User: The target is a NIPSNAP domain-containing protein from an Acidobacteriota bacterium.

Target sequence: MTWPASVPRGVSRCLDMGEGSVCNALRHVHYGDVSMMKWKVLAAAGAIFGLVGTGWGISAQQSQSRVFELRMYKTVDGKRAELSNRFRDHTSAMFAEVGMENIGYFNAETGPDTENAFVYILGYPSLEARDEMWRELGQNQEFQRLIVAVEQSDAPLVDTIDARMLVPTNYSVLR

Starting minibinder: MSEIEELVEELKEILRFQLKIAKKFMPGPAFPILMYFIDIAKDYLGPYLSKEEYRETKKDFYKIFSEVMNA

Here is the predicted structure of the unmutated complex.
Amino acid sequence: MTWPASVPRGVSRCLDMGEGSVCNALRHVHYGDVSMMKWKVLAAAGAIFGLVGTGWGISAQQSQSRVFELRMYKTVDGKRAELSNRFRDHTSAMFAEVGMENIGYFNAETGPDTENAFVYILGYPSLEARDEMWRELGQNQEFQRLIVAVEQSDAPLVDTIDARMLVPTNYSVLR
Amino acid sequence: MSEIEELVEELKEILRFQLKIAKKFMPGPAFPILMYFIDIAKDYLGPYLSKEEYRETKKDFYKIFSEVMNA
């Protein structure tokens, strides 16, 4: 029998008692969800600090095929076309300059936030190459200026970015 | 200051510190570090912030990046 991983600090006494007394005490704690979230957030922020010396310290996994990154943007209302124009006119070329492959750029037709959903796929030779290319791109002052100036203003384009790395199957045409 | 507001301010100070280290030793990681903190705000803080507070936090992270990297 395993204990929940999210037991708050100072509950060791409750572990010796019945389930009801521990659960009731935790449910009455004003800070239950926030306190646990705070600890996870600070741990996550500290973890990135330890990765700086190795260019993130992420173990490269060698692949016989490219890897891909699906990037899903939720834009501020009415900003999808402006964001798309920035990729068309500037950002996609900067990706290519550092060796990223522009696979495709898409407006969502269905699903959550459809009118504000902009999606694209990049290709990389490996996970290690992806990390190096983003570091190289991060030194590009034009790239930084195009994004940071807009997003620090009162008229940003992007609400959220979700990204996922994908490894193609051996039967995928796109490999 | 609320517990969430205190956490946001702590994250701003951690971000500022990490960016200063990156600028001094290896600036390439600076933008990826910023994006990672933006992801933290989205994934961990978003459920506890209003839409307006989330957008303000995100704007502040971008401002911190500009302040540190252009100093």

All structures and binding outcomes here are model predictions, with nothing measured experimentally.

With this binder as the template, what does F17Y/G28A do?

Model: Binder F17 has no steady target contact, while G28 grazes target R135, G138 and Q139. The mutant greatly underperforms in silico, with no reliable pose. Helix 2 may need glycine's small size here, but neither edit is tested alone.

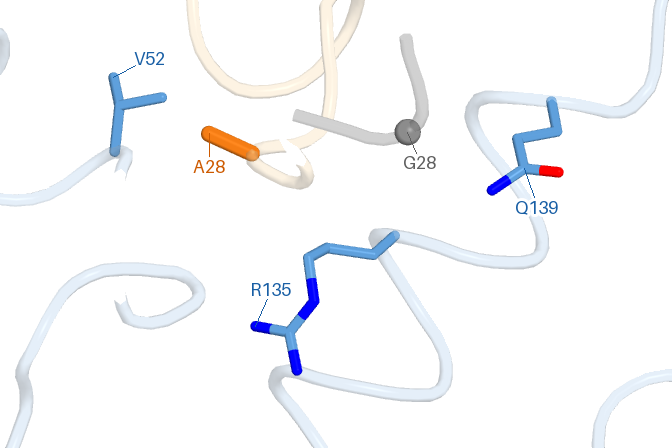
G28A overlaid on the template pose, with the old residue gray, the new orange, and target V52, R135 and Q139 blue. In every panel, a dashed line is a polar contact in that particular model; the discussion ignores those that don't recur across predictions.

User: What about G28E/P32V?

Model: Besides the same glycine, this replaces binder P32, which brushes target W134. In silico it underperforms badly and cannot be placed confidently. Losing glycine or proline could alter the local backbone shape.

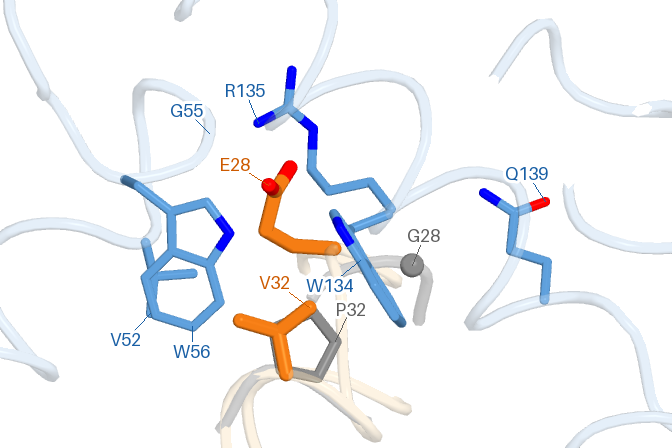
G28E/P32V overlaid on the template pose, with target W134, R135 and Q139.

User: And L7Y/K58Y?

Model: Binder L7, in helix 1, nestles against target M37, K38, V41 and L42. K58, in helix 3, hydrogen-bonds to the target's V158 backbone and touches D159. The pair underperforms by a wide margin in silico, leaving no dependable pose. Either ring may be too bulky.

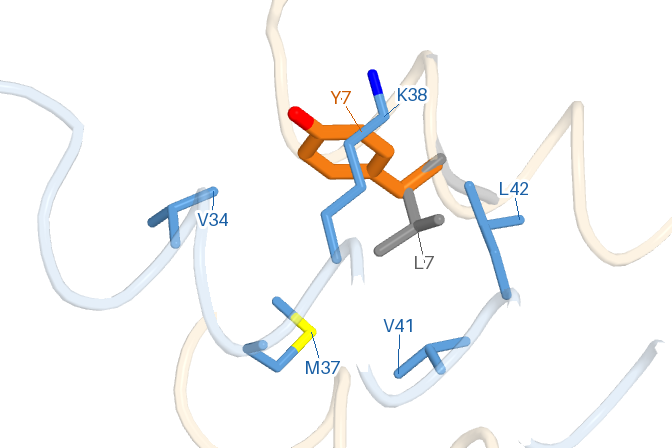
L7Y overlaid on the template pose, with target M37, K38, V41 and L42.

User: How does S66T fare?

Model: Binder S66, in helix 3, only skims target V148 and Q152. This mutant outperforms in silico and becomes the template. T66 hydrogen-bonds to Q152, perhaps because its branched side chain orients the hydroxyl. Binder K58 trades packing on target D159 for a hydrogen bond to its backbone, and Y54 leaves target T160.

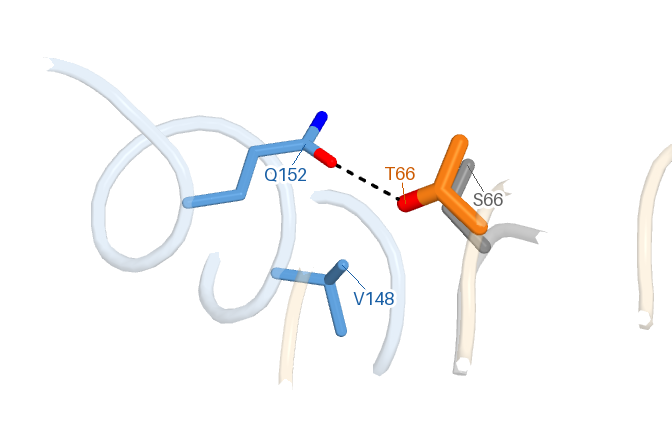
S66T with target V148 and Q152.

User: What happens with P32A/M35Q?

Model: Neither helix 2 residue consistently touches the target in this template. The mutant underperforms severely in silico, with its placement uncertain. Contacts don't explain this; the binder's own shape may be affected.

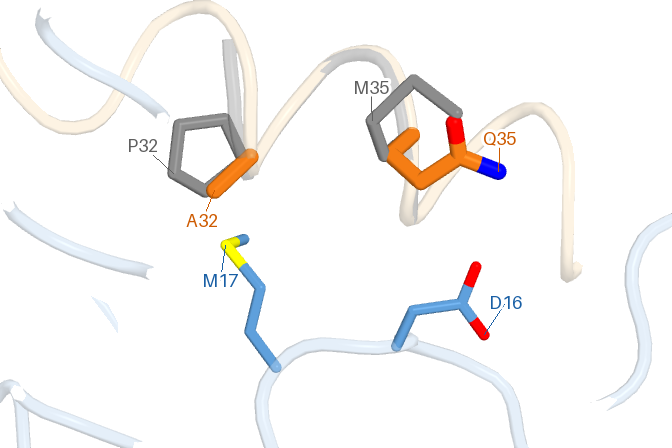
P32A/M35Q overlaid on the template pose, with target D16 and M17.

User: And F17L/Y62N?

Model: Binder F17 lacks a steady partner, whereas Y62, in helix 3, lies against target V148, E151 and Q152. In silico the mutant greatly underperforms, and no convincing pose emerges. Asparagine probably cannot cover the surface that the ring does, though F17L may contribute.

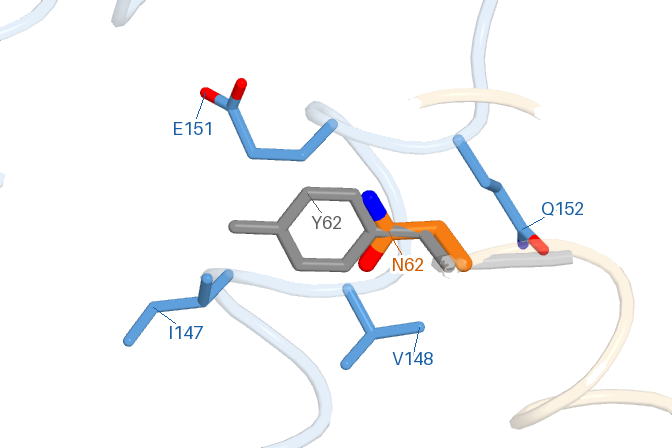
Y62N overlaid on the template pose, with target I147, V148, E151 and Q152.

User: What about F17R/Y62L?

Model: The same residues go, including the ring on target V148, E151 and Q152. This pair also underperforms heavily in silico. L62 keeps E151 and Q152 but loses V148, and the pose shifts. Binder F31 leaves target Q144 and I147 for W134, while binder E10 and P29 meet target L42 and R135, respectively. Leucine may be too small, although F17R clouds that inference.

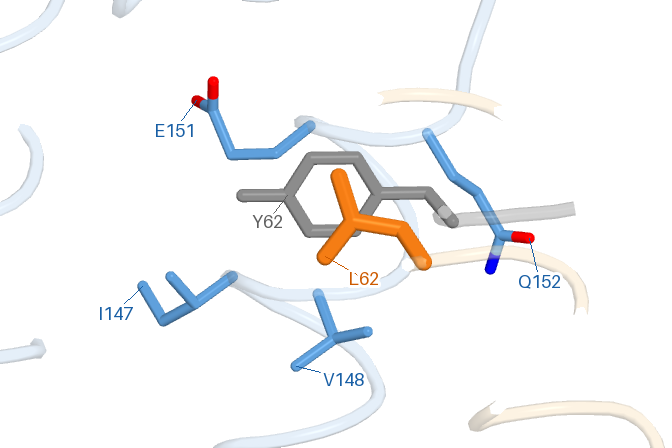
Y62L with target I147, V148, E151 and Q152.

User: What does L49P do?

Model: L49 sits in a binder loop without lasting target contact. Proline underperforms sharply in silico and yields no trustworthy pose. Its restricted backbone may disturb the arrangement of helices 2 and 3.

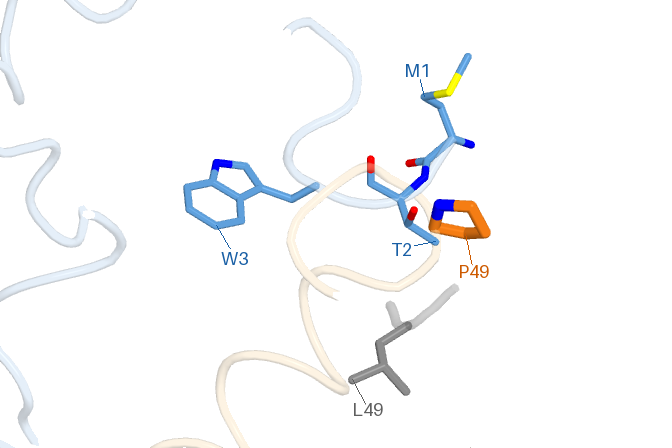
L49P overlaid on the template pose, with target M1, T2 and W3.

User: How about Y36H/N70D?

Model: Binder Y36, in helix 2, hydrogen-bonds to the target's A44 backbone and rests on A44 and I48. N70, in helix 3, has no regular target partner. The mutant outperforms in silico, so both edits join the template. H36 keeps the bond and the I48 contact, and D70 stays unengaged. A smaller ring may fit more easily, but no new contact explains the gain, and neither edit can be credited alone.

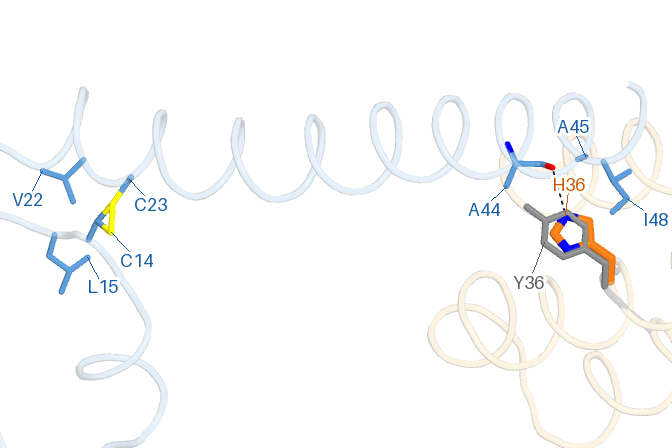
Y36H with target A44, A45 and I48.

User: And F65Y?

Model: Binder F65, in helix 3, leans on target V148. In silico, tyrosine underperforms. It keeps V148 and adds a hydrogen bond to target Q144, which may not repay the cost of stripping water from the hydroxyl.

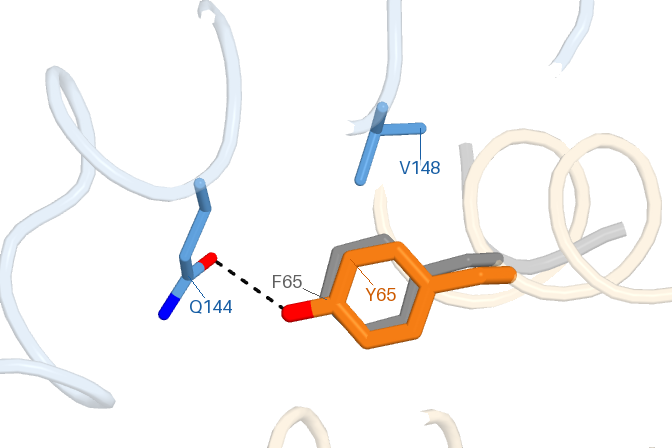
F65Y with target Q144 and V148.

User: What comes of I21Q/Y44V?

Model: Binder I21, in helix 1, has no persistent contact in this template, while Y44, in helix 2, touches target M37 and V41. The mutant roughly ties in silico, and the template stays. V44 retains only V41, suggesting that a smaller hydrophobic group can suffice.

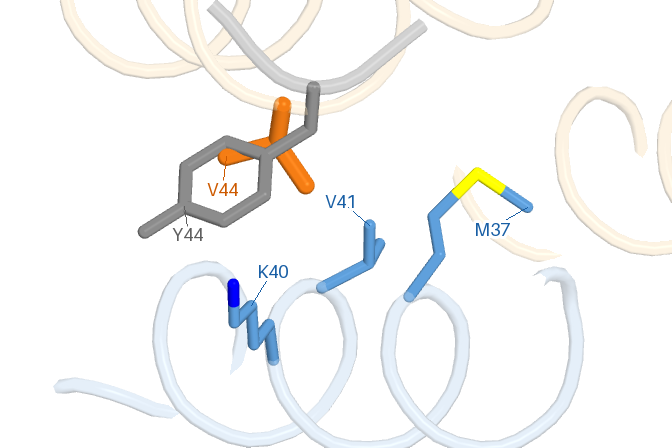
Y44V with target M37, K40 and V41.

User: What about E10T/G28E?

Model: Binder E10, in helix 1, lightly touches target K38 and L42, and G28 grazes target Q139. The mutant underperforms drastically in silico, without a reliable pose. Every mutant replacing G28 shares this result, which points to glycine mattering, though each carries a second edit.

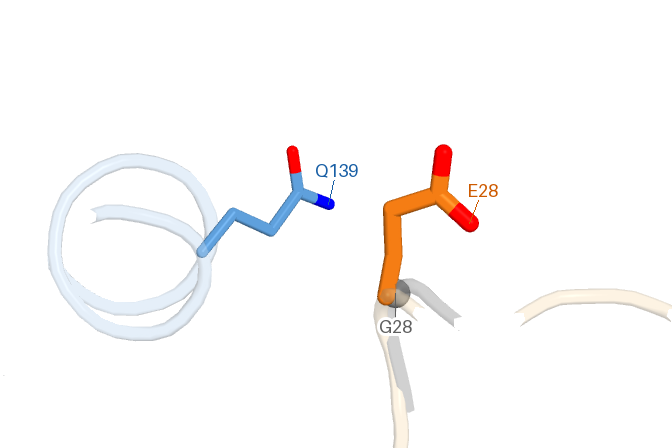
G28E overlaid on the template pose, with target Q139.

User: And P29A/F31D?

Model: In binder helix 2, P29 brushes target L51, and F31 sits among target G138, F143, Q144 and V148. In silico this mutant greatly underperforms, and its placement is unresolved. Putting a charge on a largely nonpolar patch is a likely cause, though P29A may share the blame.

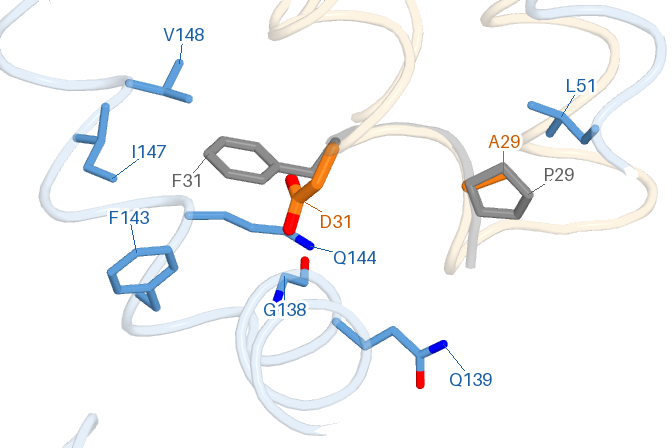
P29A/F31D overlaid on the template pose, with target L51, F143, Q144 and V148.

User: How does K59G fare?

Model: Binder K59, in helix 3, lies along target Q152 and forms a salt bridge with D154. Glycine underperforms by a large margin in silico. It only skims target E151 and Q152, although binder K58 regains packing on target D159. The lost charge pair and a more flexible helix could both matter.

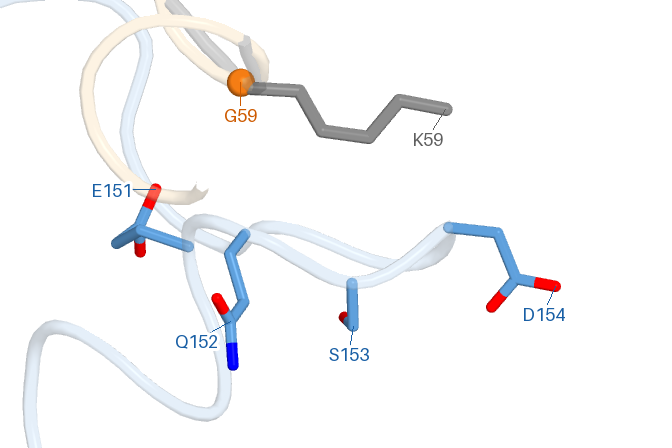
K59G with target E151, Q152 and D154.

User: What does D39T/K42Q do?

Model: In binder helix 2, D39 has no steady target partner, while K42 touches target T160 and forms a salt bridge with D162. The pair outperforms in silico and becomes the template. T39 remains unengaged. Q42 keeps T160 and exchanges the bridge for a hydrogen bond to the target's I161 backbone. An amide may suit this strand, but the edits' effects aren't separated.

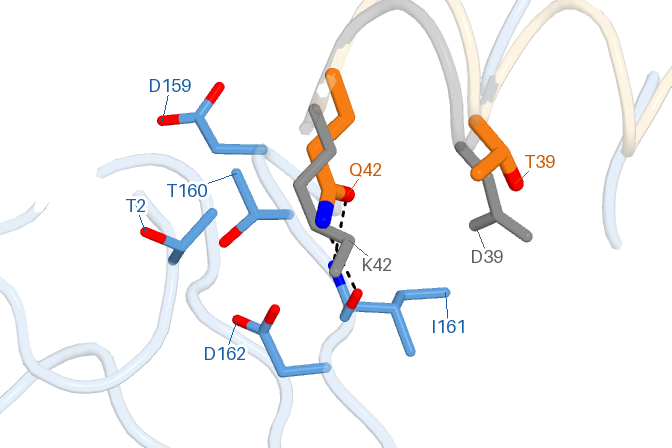
D39T/K42Q with target T160, I161 and D162.

User: And F17W?

Model: Binder F17, in helix 1, still makes no lasting target contact. Tryptophan comes out about level in silico and isn't kept. It reaches target F49, but binder E10 loses a salt bridge with target K38, so the changes may cancel.

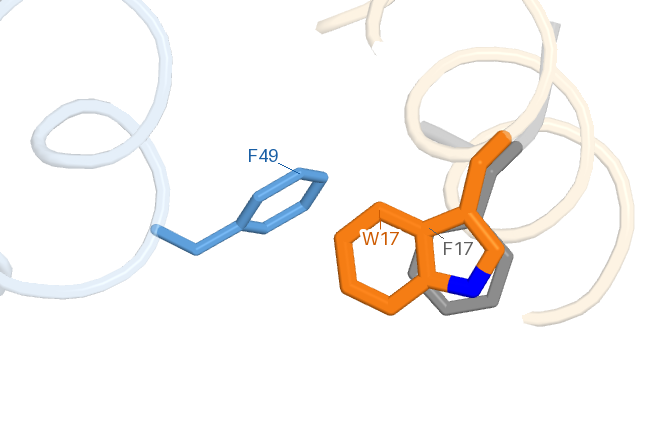
F17W with target F49.

User: What about Y44F/Y54Q?

Model: Binder Y44 rests on target V41. Y54, in helix 3, lies against target D159 and hydrogen-bonds to its backbone. The mutant underperforms severely in silico, giving no dependable pose. The earlier tolerance of valine at position 44 makes Y54Q the likelier cause, though it isn't isolated.

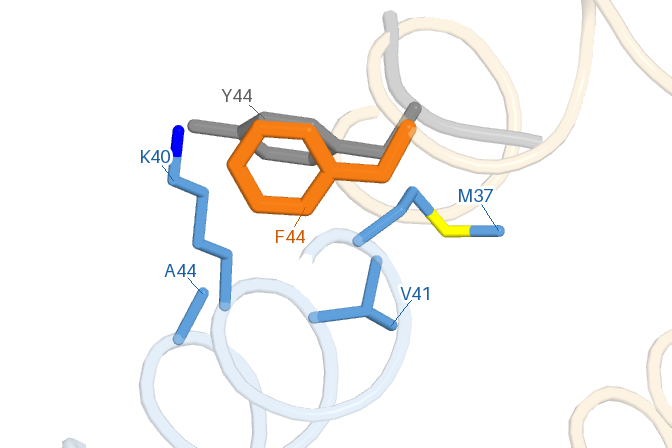
Y44F overlaid on the template pose, with target M37, K40, V41 and A44.

User: Which design is best overall, and what does this target want?

Model: The template carrying Y36H/D39T/K42Q/S66T/N70D far outperforms the start in silico, with a confidently predicted interface.

Final sequence: MSEIEELVEELKEILRFQLKIAKKFMPGPAFPILMHFITIAQDYLGPYLSKEEYRETKKDFYKIFTEVMDA

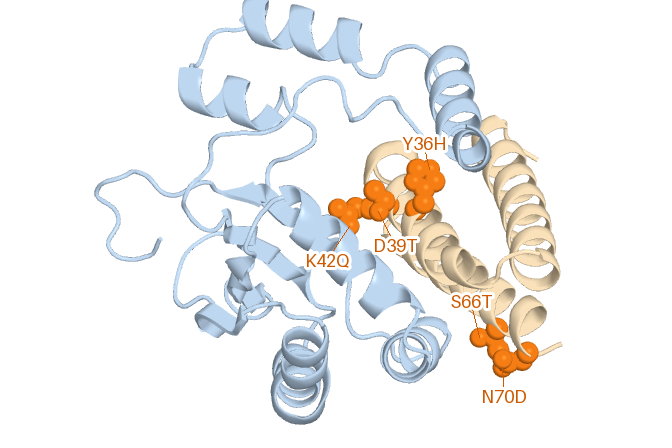
The final complex, with the target pale blue, the binder pale orange and side chains that differ from the start as orange spheres.

The predictions favor hydrophobic cover over the target's helical stretch from V34 to F49, supplied by binder L7, L11, I21, F37, I40, Y44 and Y48. Binder Q18 and H36 add hydrogen bonds to the target backbone there. Several of these positions are untested by any edit.

Around target F143 to Q152, they favor aromatic rings at binder 31, 62 and 65, with threonine at 66 bonding to Q152. Positive side chains at binder 55 and 59 pair with target D159 and D154, respectively. Binder Q42, Y54 and K58 offer hydrogen bonds to the target backbone from V158 to I161.

The predictions argue against glycine at binder 59, proline at 49 and an added hydroxyl at 65. Less certainly, because the edits come in pairs, they also disfavor replacing binder G28 or P32, putting tyrosine at 7 or 58, and removing the rings at 31, 54 or 62.